# Nanobody against a secretion system C-terminal sorting domain-containing protein from *Croceibacter atlanticus*

Target, which may be one domain of the full protein, numbered sequentially: MKTLIILFFLLTTLYYAQAQDSQLLDKEWTLDHITLDNLNYYPPFENGEGSDSQIEFYDSEVSELVVVFCSFISVVYEFSSTSSEFTTIGSWGGSTNQCFNEDNQNYEGMYYNDFWLTHNDTSNNTFSYNIVTGDDGTMMLTITNENGDQAFYNSAALGVEDNAGQQITIFPNPAEDVFHIINEMPSSISSLTIYNIKGKRILQKDNISKNEIIDVSSLPSGLYLVDVNNTEGHREVIKLVKR

Starting nanobody, also numbered sequentially (not by an antibody scheme): EVQLQASGGGLVQAGGSLRLSCAASGRTSSIDAMAWFRQAPGKEREFVTAILLFLGKTSYTDSVKGRFTISRDNAKNTVYLEMNSLKPEDTAVYYCATIVSEDEGISPVVPGPIYWGQGTQVTVSS

Predicted starting complex, target first:
């Protein structure tokens, strides 16, 4: 009886520790602000530009962190097995686009250059993270860089549980060799286009049958965008994680 | 070098609708984002909306939110502005704009130049 109680507590402790890195995954974390040298810097979102700023941790064969403001940067990462840390692997990629509004442009530069890209080489950077769940179920994420500077994020609002903004989805996602379209609209799919993170068209298919399987076995592991149109002009854009 | 061609302007009564198009040509593989700006007579050019082409993220100035919709056709390097419930205050020359991305190696991130298209006139009568 005492041995079973001790084993149960050990199992729950182990589960709780592993659950924290899983809480990061496949969520949109909305930027609240950063601190640099203990000073708070809030995004101005001039004219609404950049107001959908977020980060997302994708978990695939190649785990990829995507950081979005007016543009995006991305990097391969690995979780620590022993601590609430992750390490960036290799060089950052993404768009060098800037904001169209000057105040947002200045903030994006500070957010990318001074918080995320603190090292100007190919050395790996280690970040620590902490997640706190509030009384209302909102999750708050804090990420700390090697300089001790911090970025603060909130989870997406929980009040949109029945917000099926996606009437067309794909399955499985992540995909290994194939996926198919789950179309909850009455109209058939007229076209499907897959883009890489640079916006290059990788694959195009027209007149998709209801049960058609999309072969992606030739695509490298990573993040892709699937642009789907139906015969009545409805369009949806879906994130694909290829393993 | 990138060239932008905006079209679709015209005269419309208040409450009406218009659809603007902006077609990009030249080095279009380097375009990651596109925007619409407008300039009313005697006023400075102001931001209206933008779209990040890869992720489809959109932003809108408050005065047009809910009435205007930006969308993209990546296959044609074209963005559209659907303008509904038009008001006389929307009367302006509308310009499309883009920022051209650099190659890989984004550290440090530095501002790129904004490329402007020719304007298209939108006139909303009361």

All structures and outcomes below were computed: a prediction model judged how each replacement changed binding, and nothing was measured at the bench.

1. The first step was D32S, in CDR1 of the starting design, which served as the first incumbent. Asp32 hydrogen-bonded to the target's Ser95 and rested against it. The binder was altered by D32S, and its predicted grip on the target was thereby kept about as it was, so the incumbent stayed. The new Ser32 was modelled with hydrogen bonds to the target's Ser95 and Gln98, and Ile106 of the binder also came to lie against Gly93. Serine is smaller and uncharged but still polar, which may be why it could stand in for aspartate here.

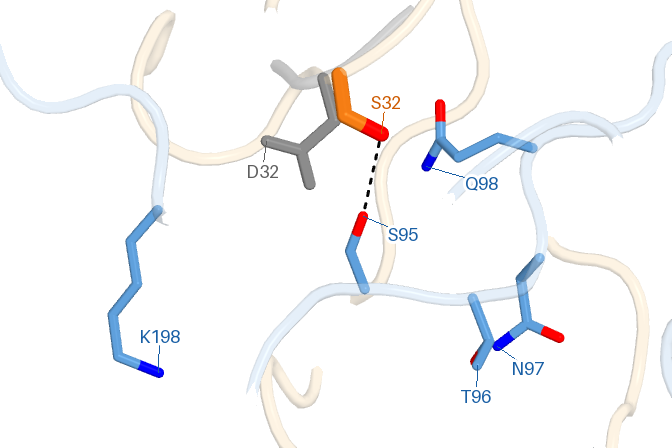
Close-up of D32S, with the old side chain in gray, the new one in orange and the target's residues, including Ser95 and Gln98, in blue. Throughout, dashed lines are the polar contacts of just the one model drawn; the text counts only contacts that most of the models share.

2. The next step joined two replacements, D32N in CDR1 and A97Y in CDR3. Asp32 held the same contacts with the target's Ser95, while the small Ala97 sat against the target's Phe100. The predicted grip of the D32N and A97Y variant on the target loosened greatly, and the incumbent stayed. The model could not place the variant reliably, so no new contacts can be read for either residue. Tyrosine is far bulkier than alanine and may have been too large beside Phe100, but the two replacements were not tested apart.

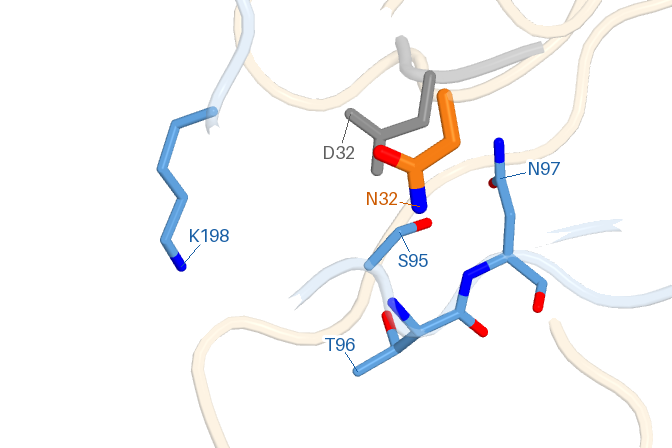
Close-up of D32N laid onto the earlier design's pose, with the target's Ser95, Thr96, Asn97 and Lys198.

3. Step three was S59M, at the end of CDR2. Ser59 lay against the target's Glu49. In silico, S59M should lower affinity for the target by a large margin, so the incumbent was kept. Here too the model settled on no dependable arrangement, and the fate of the contact with Glu49 is unknown. One plausible reason is that a long, greasy methionine is a poor neighbor for an acidic side chain.

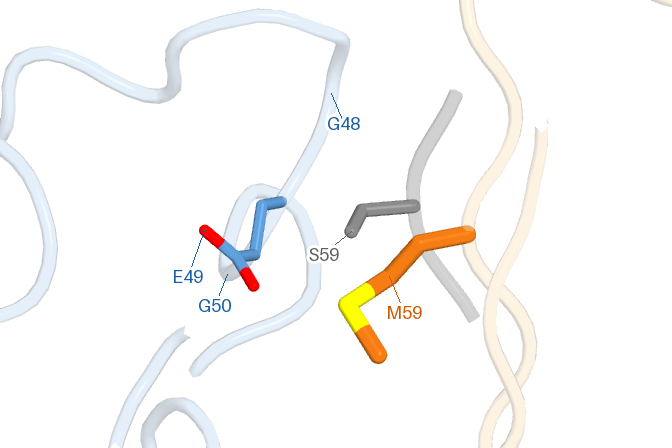
Close-up of S59M, with the target's Gly48, Glu49 and Gly50.

4. The fourth step was I106T, in CDR3. Ile106 was nestled against the target's Ile73, Trp92 and Thr96. The I106T variant was predicted to bind the target about as well as the incumbent, which stayed in place. Thr106 kept no lasting contact with the target, and the hydrogen bond from Asp32 to the target's Ser95 was lost as well. The contacts do not explain why these losses carried no predicted cost.

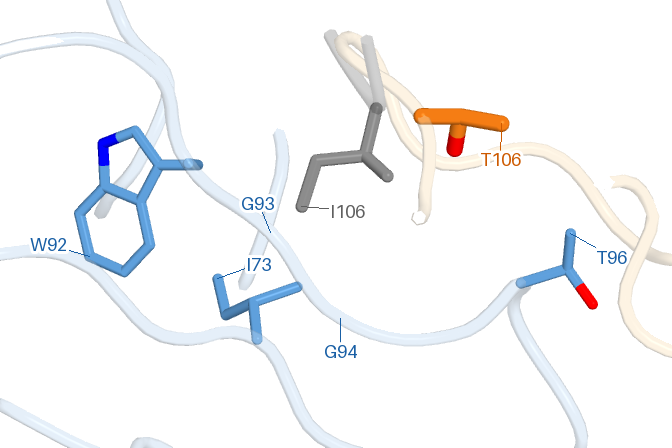
Close-up of I106T, with the target's Ile73, Trp92, Gly93, Gly94 and Thr96.

5. Step five was P111L, late in CDR3, where Pro111 leaned on the target's Gln105. The binder was altered by P111L, and its grip on the target was thereby loosened, according to the prediction; the incumbent stayed. Leu111 still touched Gln105. Elsewhere Phe54 reached the target's Gly199 and Thr61 settled against Asn47, while Asp32 lost its hydrogen bond to Ser95. That same loss accompanied I106T without a penalty, so the contacts leave this result largely unexplained.

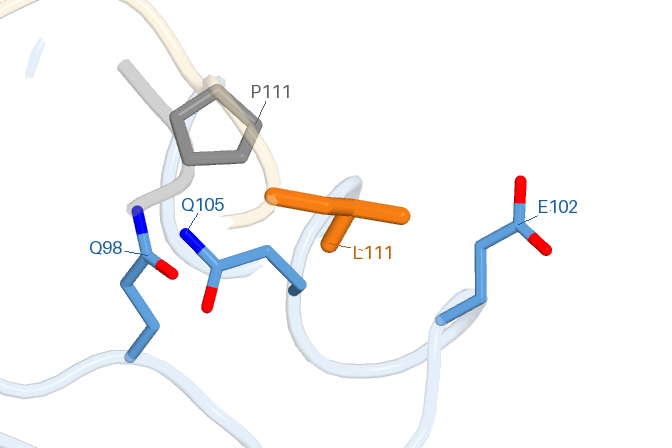
Close-up of P111L, with the target's Gln98, Glu102 and Gln105.

6. Next came E102R, in CDR3, which swapped an acidic side chain for a basic one. Glu102 had no lasting contact with the target. The predicted grip of the E102R variant neither tightened nor loosened appreciably, and the incumbent stayed. Arg102 only grazed the target's Thr96 and Asn97, and the whole pose shifted. Ala33 gained contact with Gln98, Thr61 a hydrogen bond to Asn47, and Asn74 one to Asp227. In exchange, Asp32 no longer lay against Ser95, nor Phe47 against Glu49, nor Leu52 against Ser71. These gains and losses may have roughly balanced.

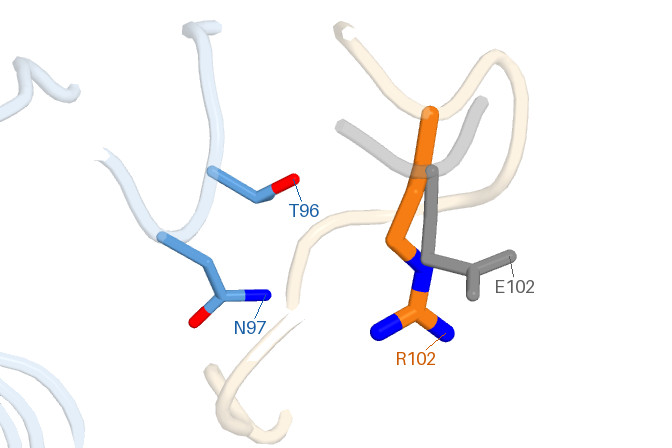
Close-up of E102R, with the target's Thr96 and Asn97.

7. The seventh step was L52N, in CDR2. Leu52 rested against the target's Ser71. In silico, L52N should raise affinity for the target, and the variant became the new incumbent. The side chain of Asn52 was modelled with a hydrogen bond to the backbone of the target's Cys70. Thr61 exchanged its backbone-to-backbone hydrogen bond with Asn47 for another hydrogen bond to that residue, while Asp32 and Phe47 gave up their packing against Ser95 and Glu49. A polar side chain probably suited this spot better because it could bond where leucine could not.

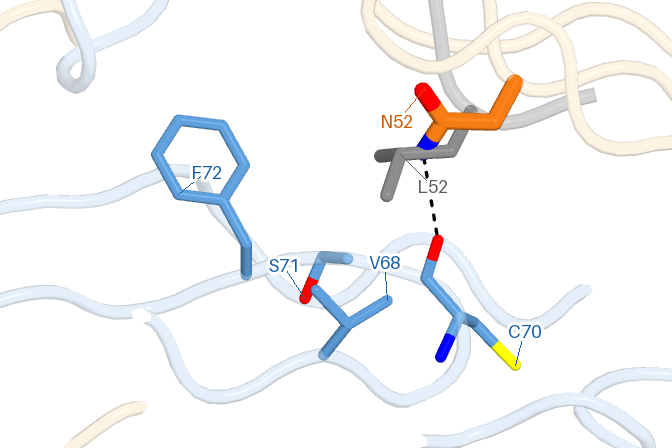
Close-up of L52N, with the target's Val68, Cys70, Ser71 and Phe72.

8. Step eight added two CDR3 replacements to that incumbent, G105R and P108R. Gly105 had no lasting contact with the target, and Pro108 only skimmed Asn113 and Asn120. The G105R and P108R variant was predicted to bind the target more avidly than the incumbent, and it took over that place. Arg105 now lay against the target's Ser91 and Arg108 against Asn113, although Ser107 lost its hydrogen bond to Asn120. The longer side chains probably helped by reaching more of the target, but the pair was not separated, so neither can be credited alone.

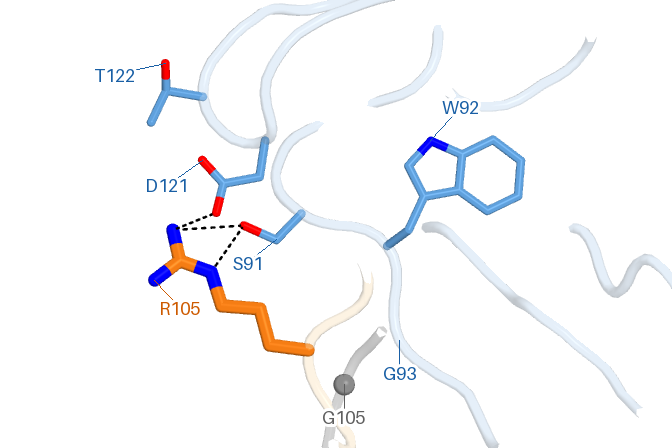
Close-up of G105R, with the target's Ser91, Trp92, Gly93, Asp121 and Thr122.

9. The ninth step was L55G, in CDR2, where Leu55 sat against the target's Val68. The binder was altered by L55G, and its predicted grip on the target was thereby loosened, so the incumbent stayed. Gly55 made no lasting contact, though neighboring Leu53 moved against the target's Tyr195. Glycine has no side chain to replace leucine's hydrophobic contact, which is the likely reason for the decline.

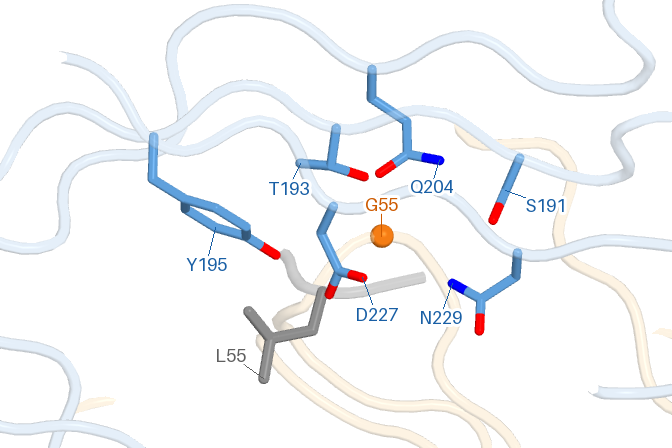
Close-up of L55G, with the old binder laid onto the new pose and target residues including Tyr195 and Asp227.

10. Step ten was I99K, in CDR3. Ile99 lay against the target's Asn97, Gln98 and Phe100. The grip of the I99K variant on the target tightened in the prediction, and it became the incumbent. The Lys99 side chain hydrogen-bonded to Asn97, to Gln105 and to the backbone of Cys99, while still resting against Asn97 and Phe100. Leu55 also gained contact with Phe72. Lysine probably suited this mixed site because its long chain could lie along the surface while its charged end met polar partners.

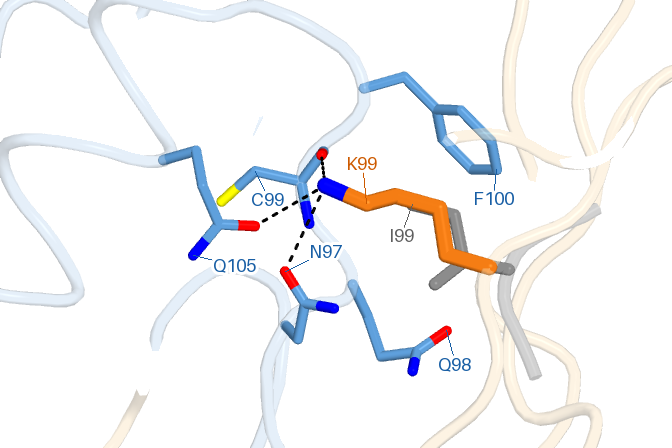
Close-up of I99K, with the target's Asn97, Gln98, Cys99, Phe100 and Gln105.

11. The next step was A33H, in CDR1. Ala33 made a backbone hydrogen bond to the target's Gln98 and touched Gln98 and Phe100. In silico, A33H should lower affinity for the target, and the incumbent stayed. His33 touched more of the target, adding Cys70 and Ser71, and its side chain hydrogen-bonded to the backbone of Cys70. Leu55 also met Val68, and the backbone of Arg72 bonded to Arg235. Yet the backbone bond from residue 33 was gone, as were Lys99's hydrogen bond to Asn97, Ile106's contact with Thr96 and Gly112's backbone bond to Asn97. The larger histidine may have disturbed these neighbors.

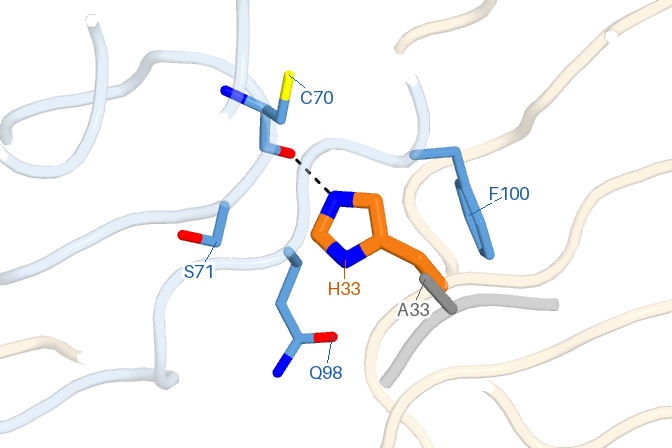
Close-up of A33H, with the target's Cys70, Ser71, Gln98 and Phe100.

12. Step twelve combined I31F in CDR1 with D103P in CDR3. Ile31 had no lasting contact with the target, and Asp103 only brushed Gly94. The variant was predicted to bind the target about as well as the incumbent, which was retained. Phe31 settled against Tyr195 and Gly199, and Pro103 against Gly199. Ser30 gained a hydrogen bond to Tyr195, and Lys99 touched Cys99. Against that, Asp32 lost its hydrogen bond to Ser95 and its contact with Gln98, and Arg105 lost a salt bridge with Asp121. The new contacts may simply have paid for the lost ones.

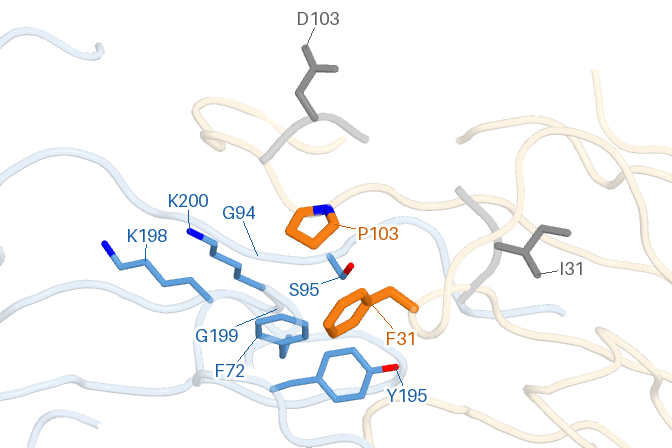
Close-up of I31F and D103P, with the old binder laid onto the new pose and target residues including Gly94, Tyr195 and Gly199.

13. Step thirteen paired F54S with S59R, both in CDR2. Phe54 lay against the target's Phe72, Asn196, Ile197 and Leu225, and Ser59 against Glu49. The binder was altered by F54S and S59R, and its predicted grip on the target was thereby loosened; the incumbent stayed. Ser54 kept only Phe72, while Arg59 still touched Glu49. The backbone of Val100 gained a hydrogen bond to Asn97, and Pro111 met Gln105, but Phe47 lost Phe100 and Asn101, and Thr61 lost its hydrogen bond to Asn47. The loss of a large aromatic side chain is a likely contributor, though the pair was not separated.

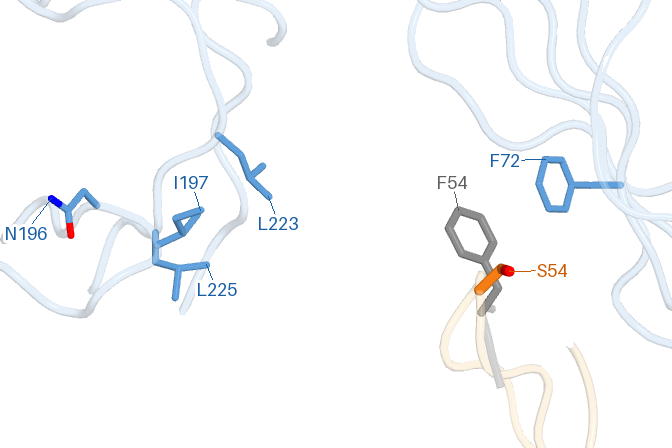
Close-up of F54S, with the target's Phe72, Asn196, Ile197, Leu223 and Leu225.

14. The last step was D103P alone, in CDR3, where Asp103 just grazed the target's Gly94. The predicted grip of the D103P variant neither tightened nor loosened noticeably, and the incumbent stayed. Pro103 grazed Gly94 in the same way, and Asn74 lost a hydrogen bond to Asp227. With so little contact at position 103, its side chain probably mattered little.

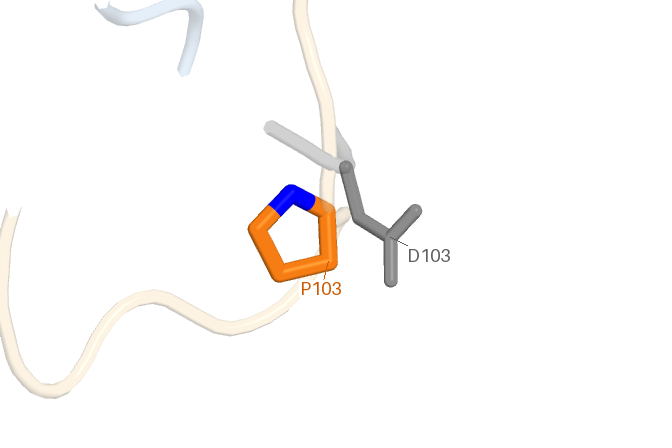
Close-up of D103P, with no target residue close enough to be drawn.

The overall best was therefore the design from step ten, which carries L52N, I99K, G105R and P108R. It was predicted to bind far better than the starting nanobody.

Final nanobody: EVQLQASGGGLVQAGGSLRLSCAASGRTSSIDAMAWFRQAPGKEREFVTAINLFLGKTSYTDSVKGRFTISRDNAKNTVYLEMNSLKPEDTAVYYCATKVSEDERISRVVPGPIYWGQGTQVTVSS

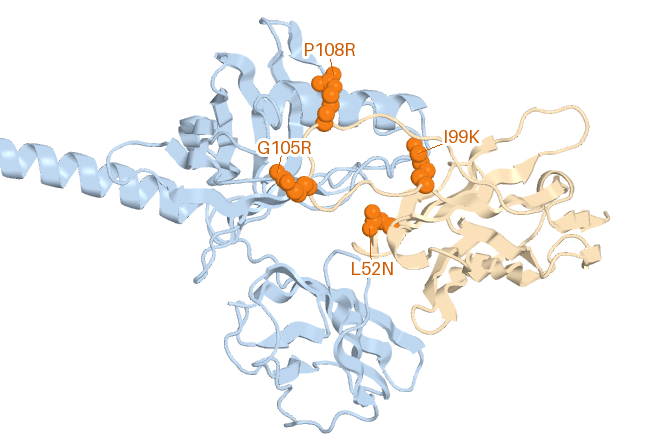
The whole final complex, with the target in pale blue, the binder in pale orange and the side chains that differ from the start as orange spheres.

What the predictions favor is a binder that combines hydrophobic anchors with well-placed polar groups. The target's Phe100 is the hub, touched by Ala33, Ala35, Phe37, Phe47, Ala50, Lys99 and Ile114 of the final binder. Position 33 favors staying small, and position 97 may too, though A97Y was tried only alongside D32N. In CDR2, Leu55 should remain hydrophobic against Ser71 and Phe72, and Phe54 is probably best left aromatic against Phe72, Ile197 and Leu225, with the caution that F54S was tested only with S59R. Position 52 favors a polar side chain that can bond to the backbone of Cys70. Position 59, beside Glu49, should not become methionine; arginine there remains unresolved.

In CDR3, position 99 favors a long, positively charged side chain among Asn97, Gln105 and Phe100. Arginines at 105 and 108 are favored as a pair, the first near Ser91 and Asp121, the second near Asn113. Proline is preferred to leucine at 111, for reasons the contacts do not show. Positions 32, 102, 103 and 106 look more tolerant of the single replacements tried: serine served at 32, arginine at 102, proline at 103 and threonine at 106, each without a clear predicted gain or loss.